# Substitutions at the interface of a nanobody with a Microvirga DUF6538 protein

The surface covered by the nanobody on this DUF6538 domain-containing protein from Microvirga consists of a strand edge and an adjacent helix. The strand offers backbone hydrogen bonds, while the helix presents both nonpolar and charged side chains. All structures and outcomes described here are computed predictions, unsupported by any measurement of affinity.

Target sequence: MVLKMASPWKDPKSGVFYLRVRVPTDLRAKVKGQTIGLPIGDKIVQAKAGETVKASLRTRDPREAKVRFSTALTALNDYWEAVRKGSQRLS

Starting nanobody sequence: QVQLVESGGGLVQAGGSLRLSCGASGTIVSKYNMGWYRQASGKQRELVASIYRKGLFVYADSVKGRFTISRDNAKNTVYLQMNSLKPEDTAVYYCKADIGRGLKLYSYWGQGTQVTVSS

Predicted starting complex, target first:
């Protein structure tokens, strides 16, 4: 089994890089109907939480794309964890 | 002891604006993931907007573009700016502060503030 890490995806027409990651299967129903604002560079890029989250990294530079992807992915993974913890009954 | 107090609710005409405030005592809001929830009569409490410590925002699709959550660390306060209000936005609005410790989530709620939007 080969584990693949998510990475920026380059749109061949525009040359712009995107974050495109799957919403974890266990969370899809919980995040349906929400729009997520990802911190990308100096701006917030909004994306709907469908089966995937897709957001422009707002750059054609692959080195800048990797940095922005890492920052946005870290924030997104932190959000996934918060949603999972909120599913557990604490009271 | 963490306490959250909402203010800024009231009666407003459709198309109008309100700004809700959530002041915290006994803690610093920047340590928490902060959110606004609302509950209309006879319905379940639902997420409106949240702001996460790592700069991620979440909005319900029904309020995206109309509502804005923000945090002022100097005033230890979280805001919900509500524009282009609709009668469907009528609800009690609650502030929530979440902090994760290991695998557990600790949540604190305010008492709520009523927002009523008339047509």
């Amino acid at each position: 089994m080969v584990l693949k890490m998510a990475s920026p995806w380059k749109d061949p027409k525009s040359g712009v890089f995107y974050l495109r990651v799957r919403v974890p299967t266990d969370l899809r129903a919980k995040v349906k109907g929400q729009t997520i604002g990802l911190p990308i560079g100096d701006k917030i890029v909004q994306a709907k939480a469908g089966e995937t989250v897709k957001a422009s990294l707002r750059t054609r530079d692959p080195r800048e794309a990797k940095v922005r992807f890492s920052t946005a992915l870290t924030a997104l993974n932190d959000y996934w964890e918060a949603v999972r913890k909120g599913s557990q009954r604490l009271s | 002891q963490v306490q959250l107090v909402e203010s800024g609710g009231g009666l407003v005409q459709a198309g109008g604006s309100l700004r809700l405030s959530c002041g915290a005592s006994g803690t610093i809001v920047s340590k928490y993931n902060m959110g606004w929830y609302r509950q209309a009569s006879g319905k379940q409490r639902e997420l409106v907007a949240s702001i996460y410590r790592k700069g991620l925002f979440v909005y319900a699709d029904s309020v995206k573009g109309r509502f804005t959550i923000s945090r002022d660390n100097a005033k230890n306060t979280v805001y919900l700016q509500m524009n282009s209000l609709k009668p469907e936005d009528t609800a009690v609005y609650y502030c929530k502060a979440d902090i994760g410790r290991g695998l557990k989530l600790y949540s604190y709620w305010g008492q709520g503030t009523q927002v009523t939007v008339s047509s």

Residues are numbered sequentially along each chain, without an antibody numbering scheme. Every substitution is in the binder, and each mutant is made from and compared with the template, the best design up to that point.

## CDR2 along the strand and helix

The mutant G55->Y, F57->Y, L105->V is far inferior by the score. In the template's CDR2, G55 grazes target G37, P39 and I44, while F57 forms a backbone hydrogen bond with G37 and rests against I44. In CDR3, L105 meets target K85. The mutant cannot be placed reliably, so its contacts are unknown.

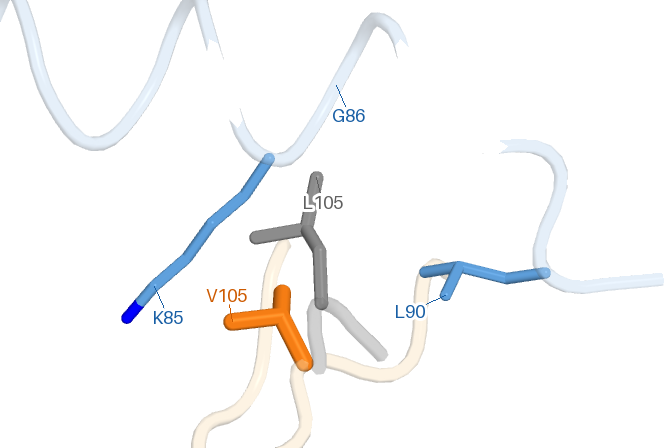
L105->V is overlaid on the template pose near target K85, G86 and L90, with the old side chain gray, the new one orange and target residues blue. The close-ups each come from a single predicted structure, whose polar contacts are dashed; the text follows the consensus of the predictions, so the two can differ.

Combining G55->P, F57->W and Y59->W also gives a greatly inferior score. Binder Y59 ordinarily pairs its backbone with target T35, but no dependable complex emerges here. Proline restricts the backbone and the tryptophans add bulk, either of which could disturb the strand pairing.

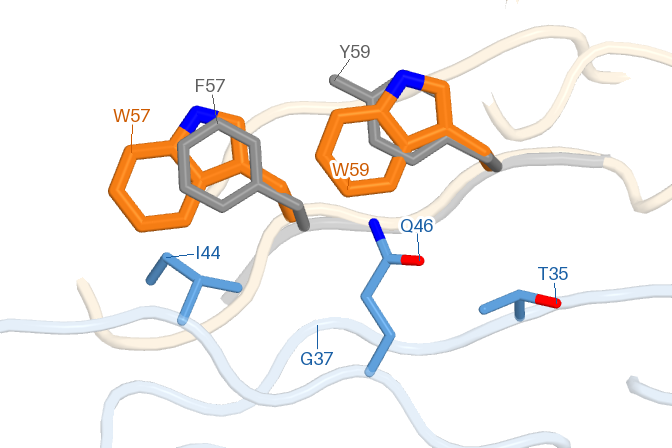
F57->W and Y59->W are overlaid on the template pose beside target T35, G37, I44 and Q46.

With G55->Y, F57->I and V58->L, the design falls far below the template by the score. Binder V58 normally lies against target Q34 and Y79. Positions 57 and 58 stay nonpolar, yet the binding geometry becomes uncertain, which may reflect altered side-chain shape or the loss of glycine.

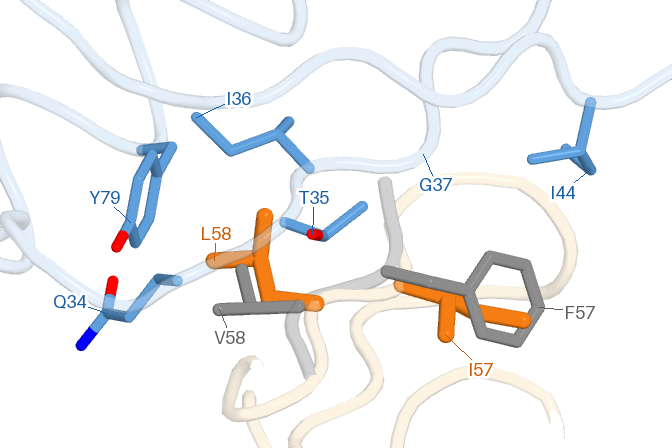
V58->L and F57->I are superposed on the template pose near target Q34, G37, I44 and Y79.

The pair V58->I and L103->Y is likewise much inferior. Isoleucine adds just one carbon beside target Q34 and Y79, and tyrosine replaces a CDR3 leucine that only brushes target K85 and Q88. The mutant has no trustworthy placement, and the old contacts do not explain so large a decline.

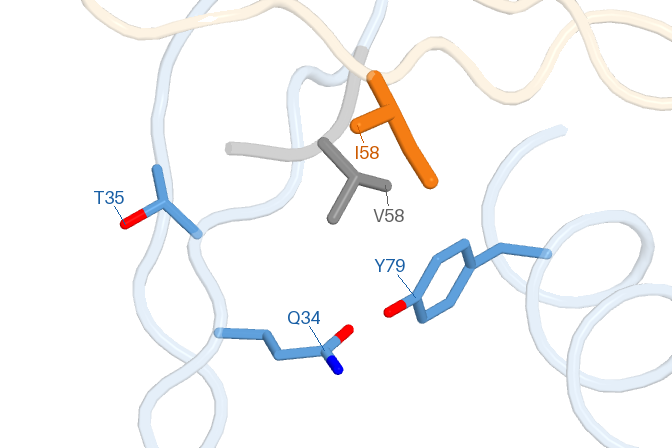
V58->I is shown with target Q34, T35 and Y79.

K54->R with L56->K scores far below the template. Binder K54 forms a salt bridge with target D78, and L56 nestles among target I36, A75, L76 and Y79. The new contacts cannot be assigned. Arginine preserves the positive charge, so a lysine in the nonpolar patch is the likelier liability, although this mutant does not isolate it.

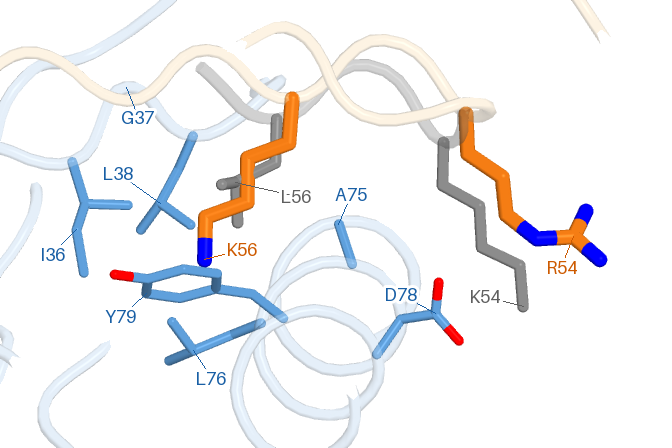
L56->K and K54->R are overlaid on the template pose near target I36, A75, L76, D78 and Y79.

For G55->R with L105->T, the score is again markedly inferior, and the complex is poorly defined. Arginine may crowd a turn that already skirts the target, while threonine offers less nonpolar surface than leucine to the hydrocarbon stem of target K85.

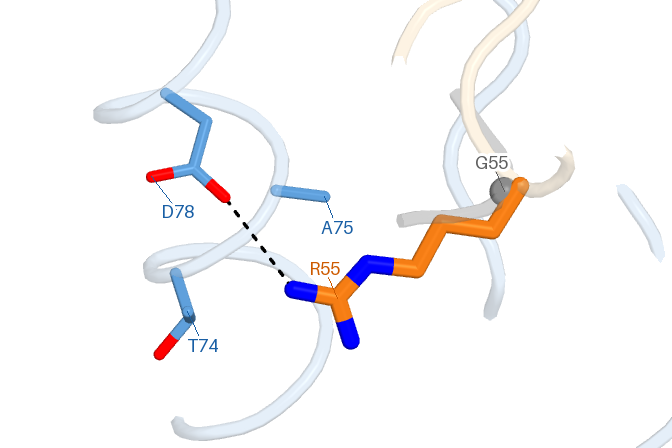
G55->R is shown near target T74, A75 and D78.

The mutant Y52->F, F57->L is superior by the score and becomes the template. Binder F52 keeps the tyrosine's contacts with target Y79 and A82 and adds D78 and Q88. L57 retains both the backbone bond to target G37 and the contact with I44, so neither requires an aromatic ring. Elsewhere, binder S50 gains a hydrogen bond to target Q88, binder L105 reaches target S87, and binder K64 leaves target Q46. Removing the hydroxyl may let ring 52 settle against the helix, but the effects of the two substitutions cannot be separated.

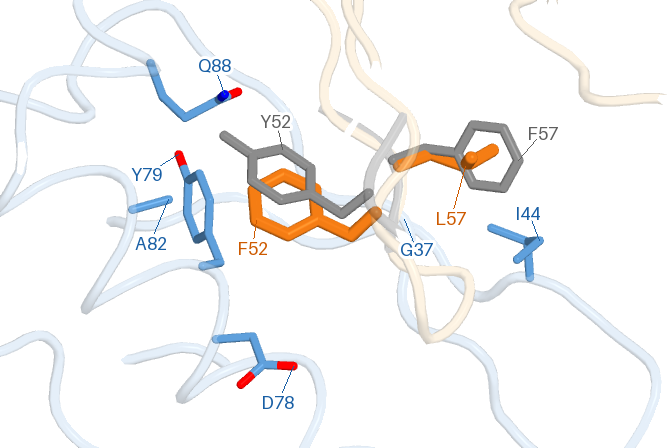
F57->L and Y52->F are shown with target G37, I44, D78, Y79, A82 and Q88.

## The CDR2 turn and its flanks

Against this template, G55->L with L57->I is far inferior by the score. No reliable arrangement replaces the old contacts near target G37, P39 and I44. Glycine may permit a turn conformation that leucine disfavors, and isoleucine moves a branch next to the backbone that pairs with G37.

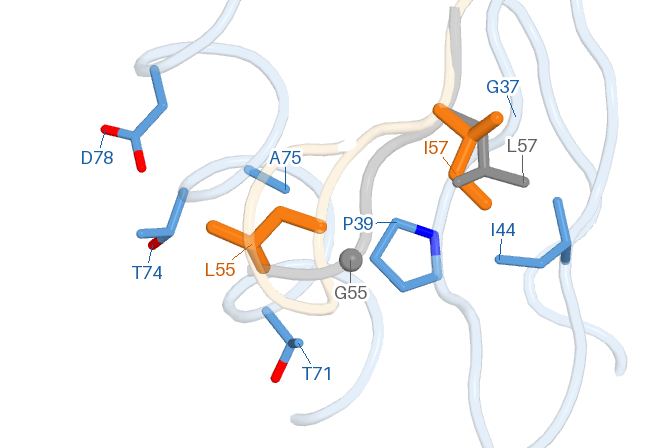
L57->I and G55->L are overlaid on the template pose near target G37, P39, I44, T74 and A75.

F52->L together with K54->F gives a much inferior score. In the template, F52 lies along the target helix, and K54 contacts target T74 and A75 while pairing with D78. The mutant, whose placement is uncertain, gives up both the ring at 52 and the charge at 54, and either loss could matter.

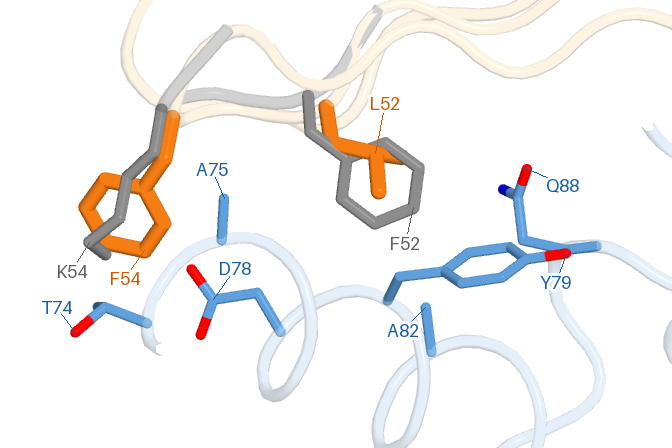
F52->L and K54->F are superposed on the template pose beside target T74, A75, D78, Y79, A82 and Q88.

The triple mutant R53->N, L56->W, L57->N is inferior by a wide margin. Binder R53 also forms a salt bridge with target D78, which neutral asparagine cannot reproduce. Tryptophan may overfill the site of L56, and asparagine at 57 seems a poor partner for target I44, but there is no credible complex in which to check these ideas.

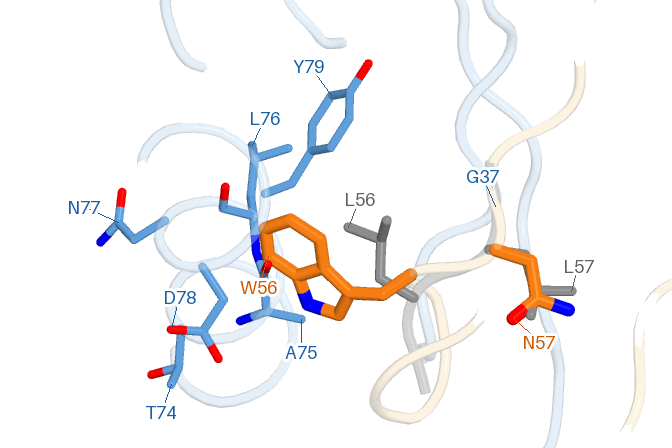
L56->W and L57->N are overlaid on the template pose near target G37, A75, L76, D78 and Y79.

Introducing L57->N and Y59->N leaves the score far inferior and the binder's position unresolved. The template residues bond to target G37 and T35 through their backbones, as asparagine could in principle. Its weak preference for strands and its small nonpolar surface may nevertheless undermine that pairing.

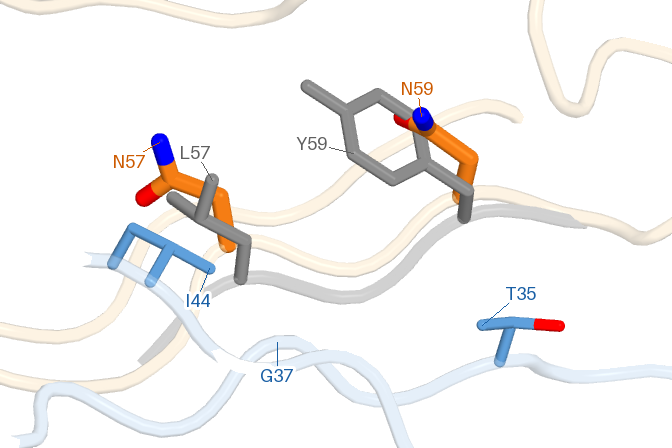
L57->N and Y59->N are superposed on the template pose with target T35, G37 and I44.

S50->Y with R53->K is also greatly inferior by the score. In the template, S50 hydrogen-bonds to target Q88 and R53 pairs with target D78; the mutant's contacts remain undetermined. Tyrosine may be too bulky for the serine's place, and lysine keeps the charge but changes the reach and bonding geometry.

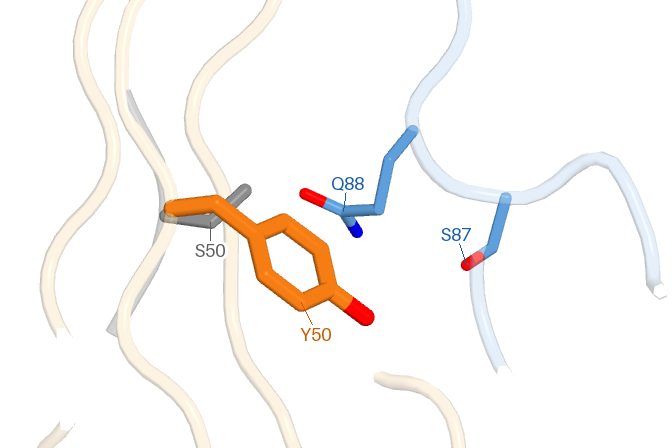
S50->Y is overlaid on the template pose near target S87 and Q88.

## The loops around the target helix

The combination K31->I, K54->R, L103->G is superior by the score, and all three substitutions pass into the template. Binder R54 keeps the lysine's contacts with target T74 and A75 and its salt bridge with D78. Position 31 in CDR1 has no persistent target contact before or after, and G103 gives up the leucine's glancing contact with target K85.

The binder shifts, bringing its framework L47 against target Q34, while its S50 and F52 lose target Q88 and its L105 loses target S87. The contacts single out no cause for the gain. They do show that arginine is tolerated at 54, which strengthens the earlier suspicion of L56->K.

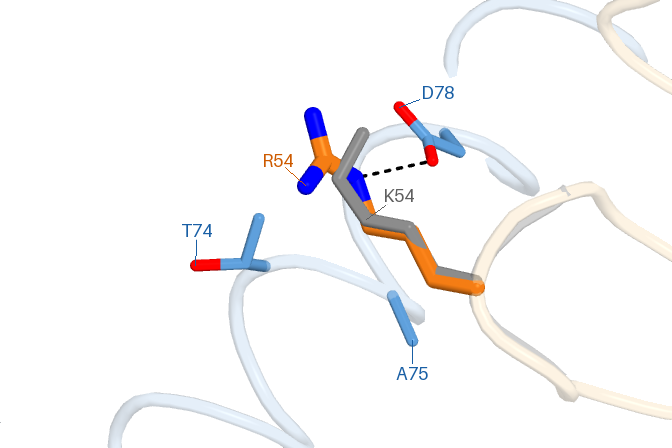
K54->R is shown with target T74, A75 and D78.

Adding N33->D and G100->I yields a superior score, and both are carried forward. In CDR1, D33 only skims target A82, as the asparagine does, and position 100 in CDR3 makes no lasting target contact in either form. Direct contacts therefore do not explain the result; an effect on loop conformation is one possibility.

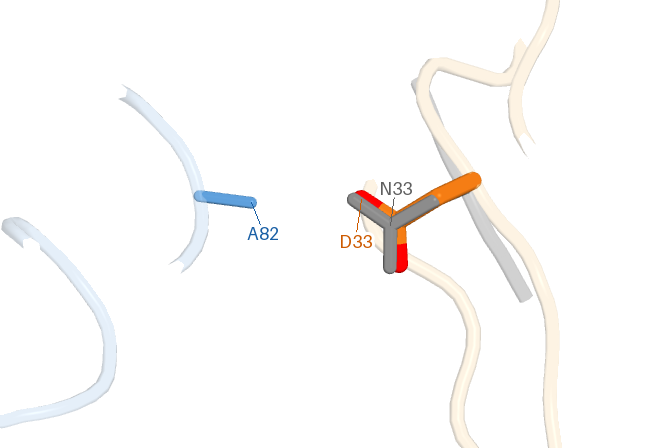
N33->D is shown near target A82.

## The junction of strand and helix

R54->Y with G55->I is far inferior to the updated template by the score. Tyrosine cannot maintain the salt bridge to target D78, and the mutant finds no well-defined position. Every replacement of binder G55 tried (tyrosine, proline, arginine, leucine and isoleucine) accompanies a large decline. This suggests that the turn needs glycine's flexibility or small size, although G55 is never changed alone.

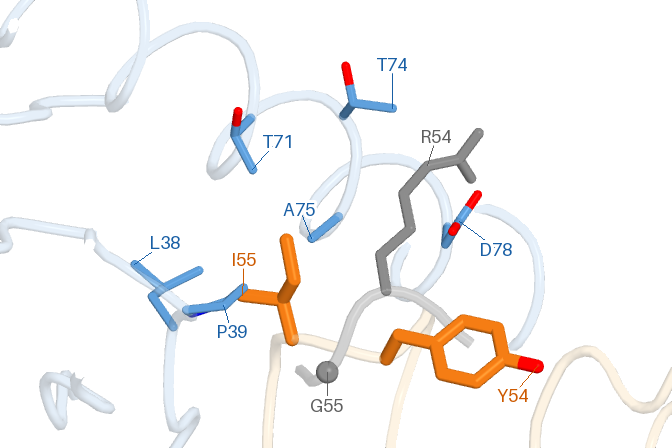
R54->Y and G55->I are overlaid on the template pose near target L38, P39, T71, T74, A75 and D78.

The mutant L56->V, V58->F, Y59->L is inferior by the score, though less severely, and the template stands. The shorter V56 keeps target A75 and Y79 but no longer reaches I36 or L76. F58 retains target Y79 and exchanges Q34 for I36 and R89, while L59 loses the backbone bond to target T35.

As the binder moves, its D33 forms a salt bridge with target R89, and its Y37 touches target L90 and hydrogen-bonds to that residue's backbone. However, binder Y32 loses a hydrogen bond to target D78, binder F52 parts from D78, and binder L47 leaves target Q34. The new contacts near the target's C terminus apparently fail to compensate for those lost on the strand and helix.

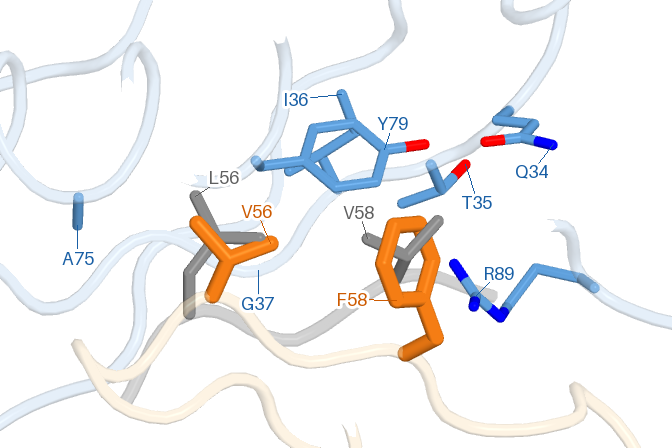
L56->V and V58->F are shown with target Q34, T35, I36, G37, A75, Y79 and R89.

## The interface as a whole

The best design carries K31->I, N33->D, Y52->F, K54->R, F57->L, G100->I and L103->G. It is far superior to the starting nanobody by the score, and its interface is predicted with confidence.

Final sequence: QVQLVESGGGLVQAGGSLRLSCGASGTIVSIYDMGWYRQASGKQRELVASIFRRGLLVYADSVKGRFTISRDNAKNTVYLQMNSLKPEDTAVYYCKADIIRGGKLYSYWGQGTQVTVSS

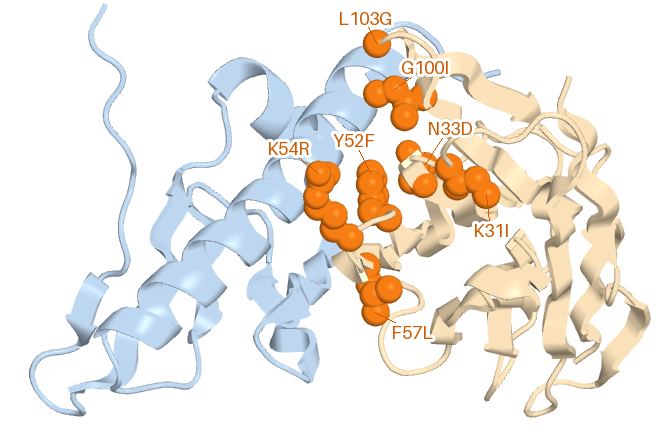
The whole final complex is shown with the target pale blue, the binder pale orange and side chains that differ from the start as orange spheres.

The predictions favor a binder that pairs with the target strand, using the backbones of L57, Y59 and D61 against target G37, T35 and G33, respectively. Leucine at 57 also covers target I44, and the acidic D61 engages target T35 and K48. Between strand and helix, the favored side chains are nonpolar and moderate in size: leucine at 56 for target I36, A75, L76 and Y79, and valine at 58 for Q34 and Y79. On the helix, the model favors an aromatic ring at 52, positive charges at 53 and 54 joining binder Y32 around target D78, and leucine at 105 against target K85.

Because every mutant combines substitutions, these preferences are inferences. With that limit, the predictions argue against replacing binder G55, putting charge or a differently sized side chain at 56, enlarging V58, placing asparagine along the paired strand, or removing the positive charges that face target D78.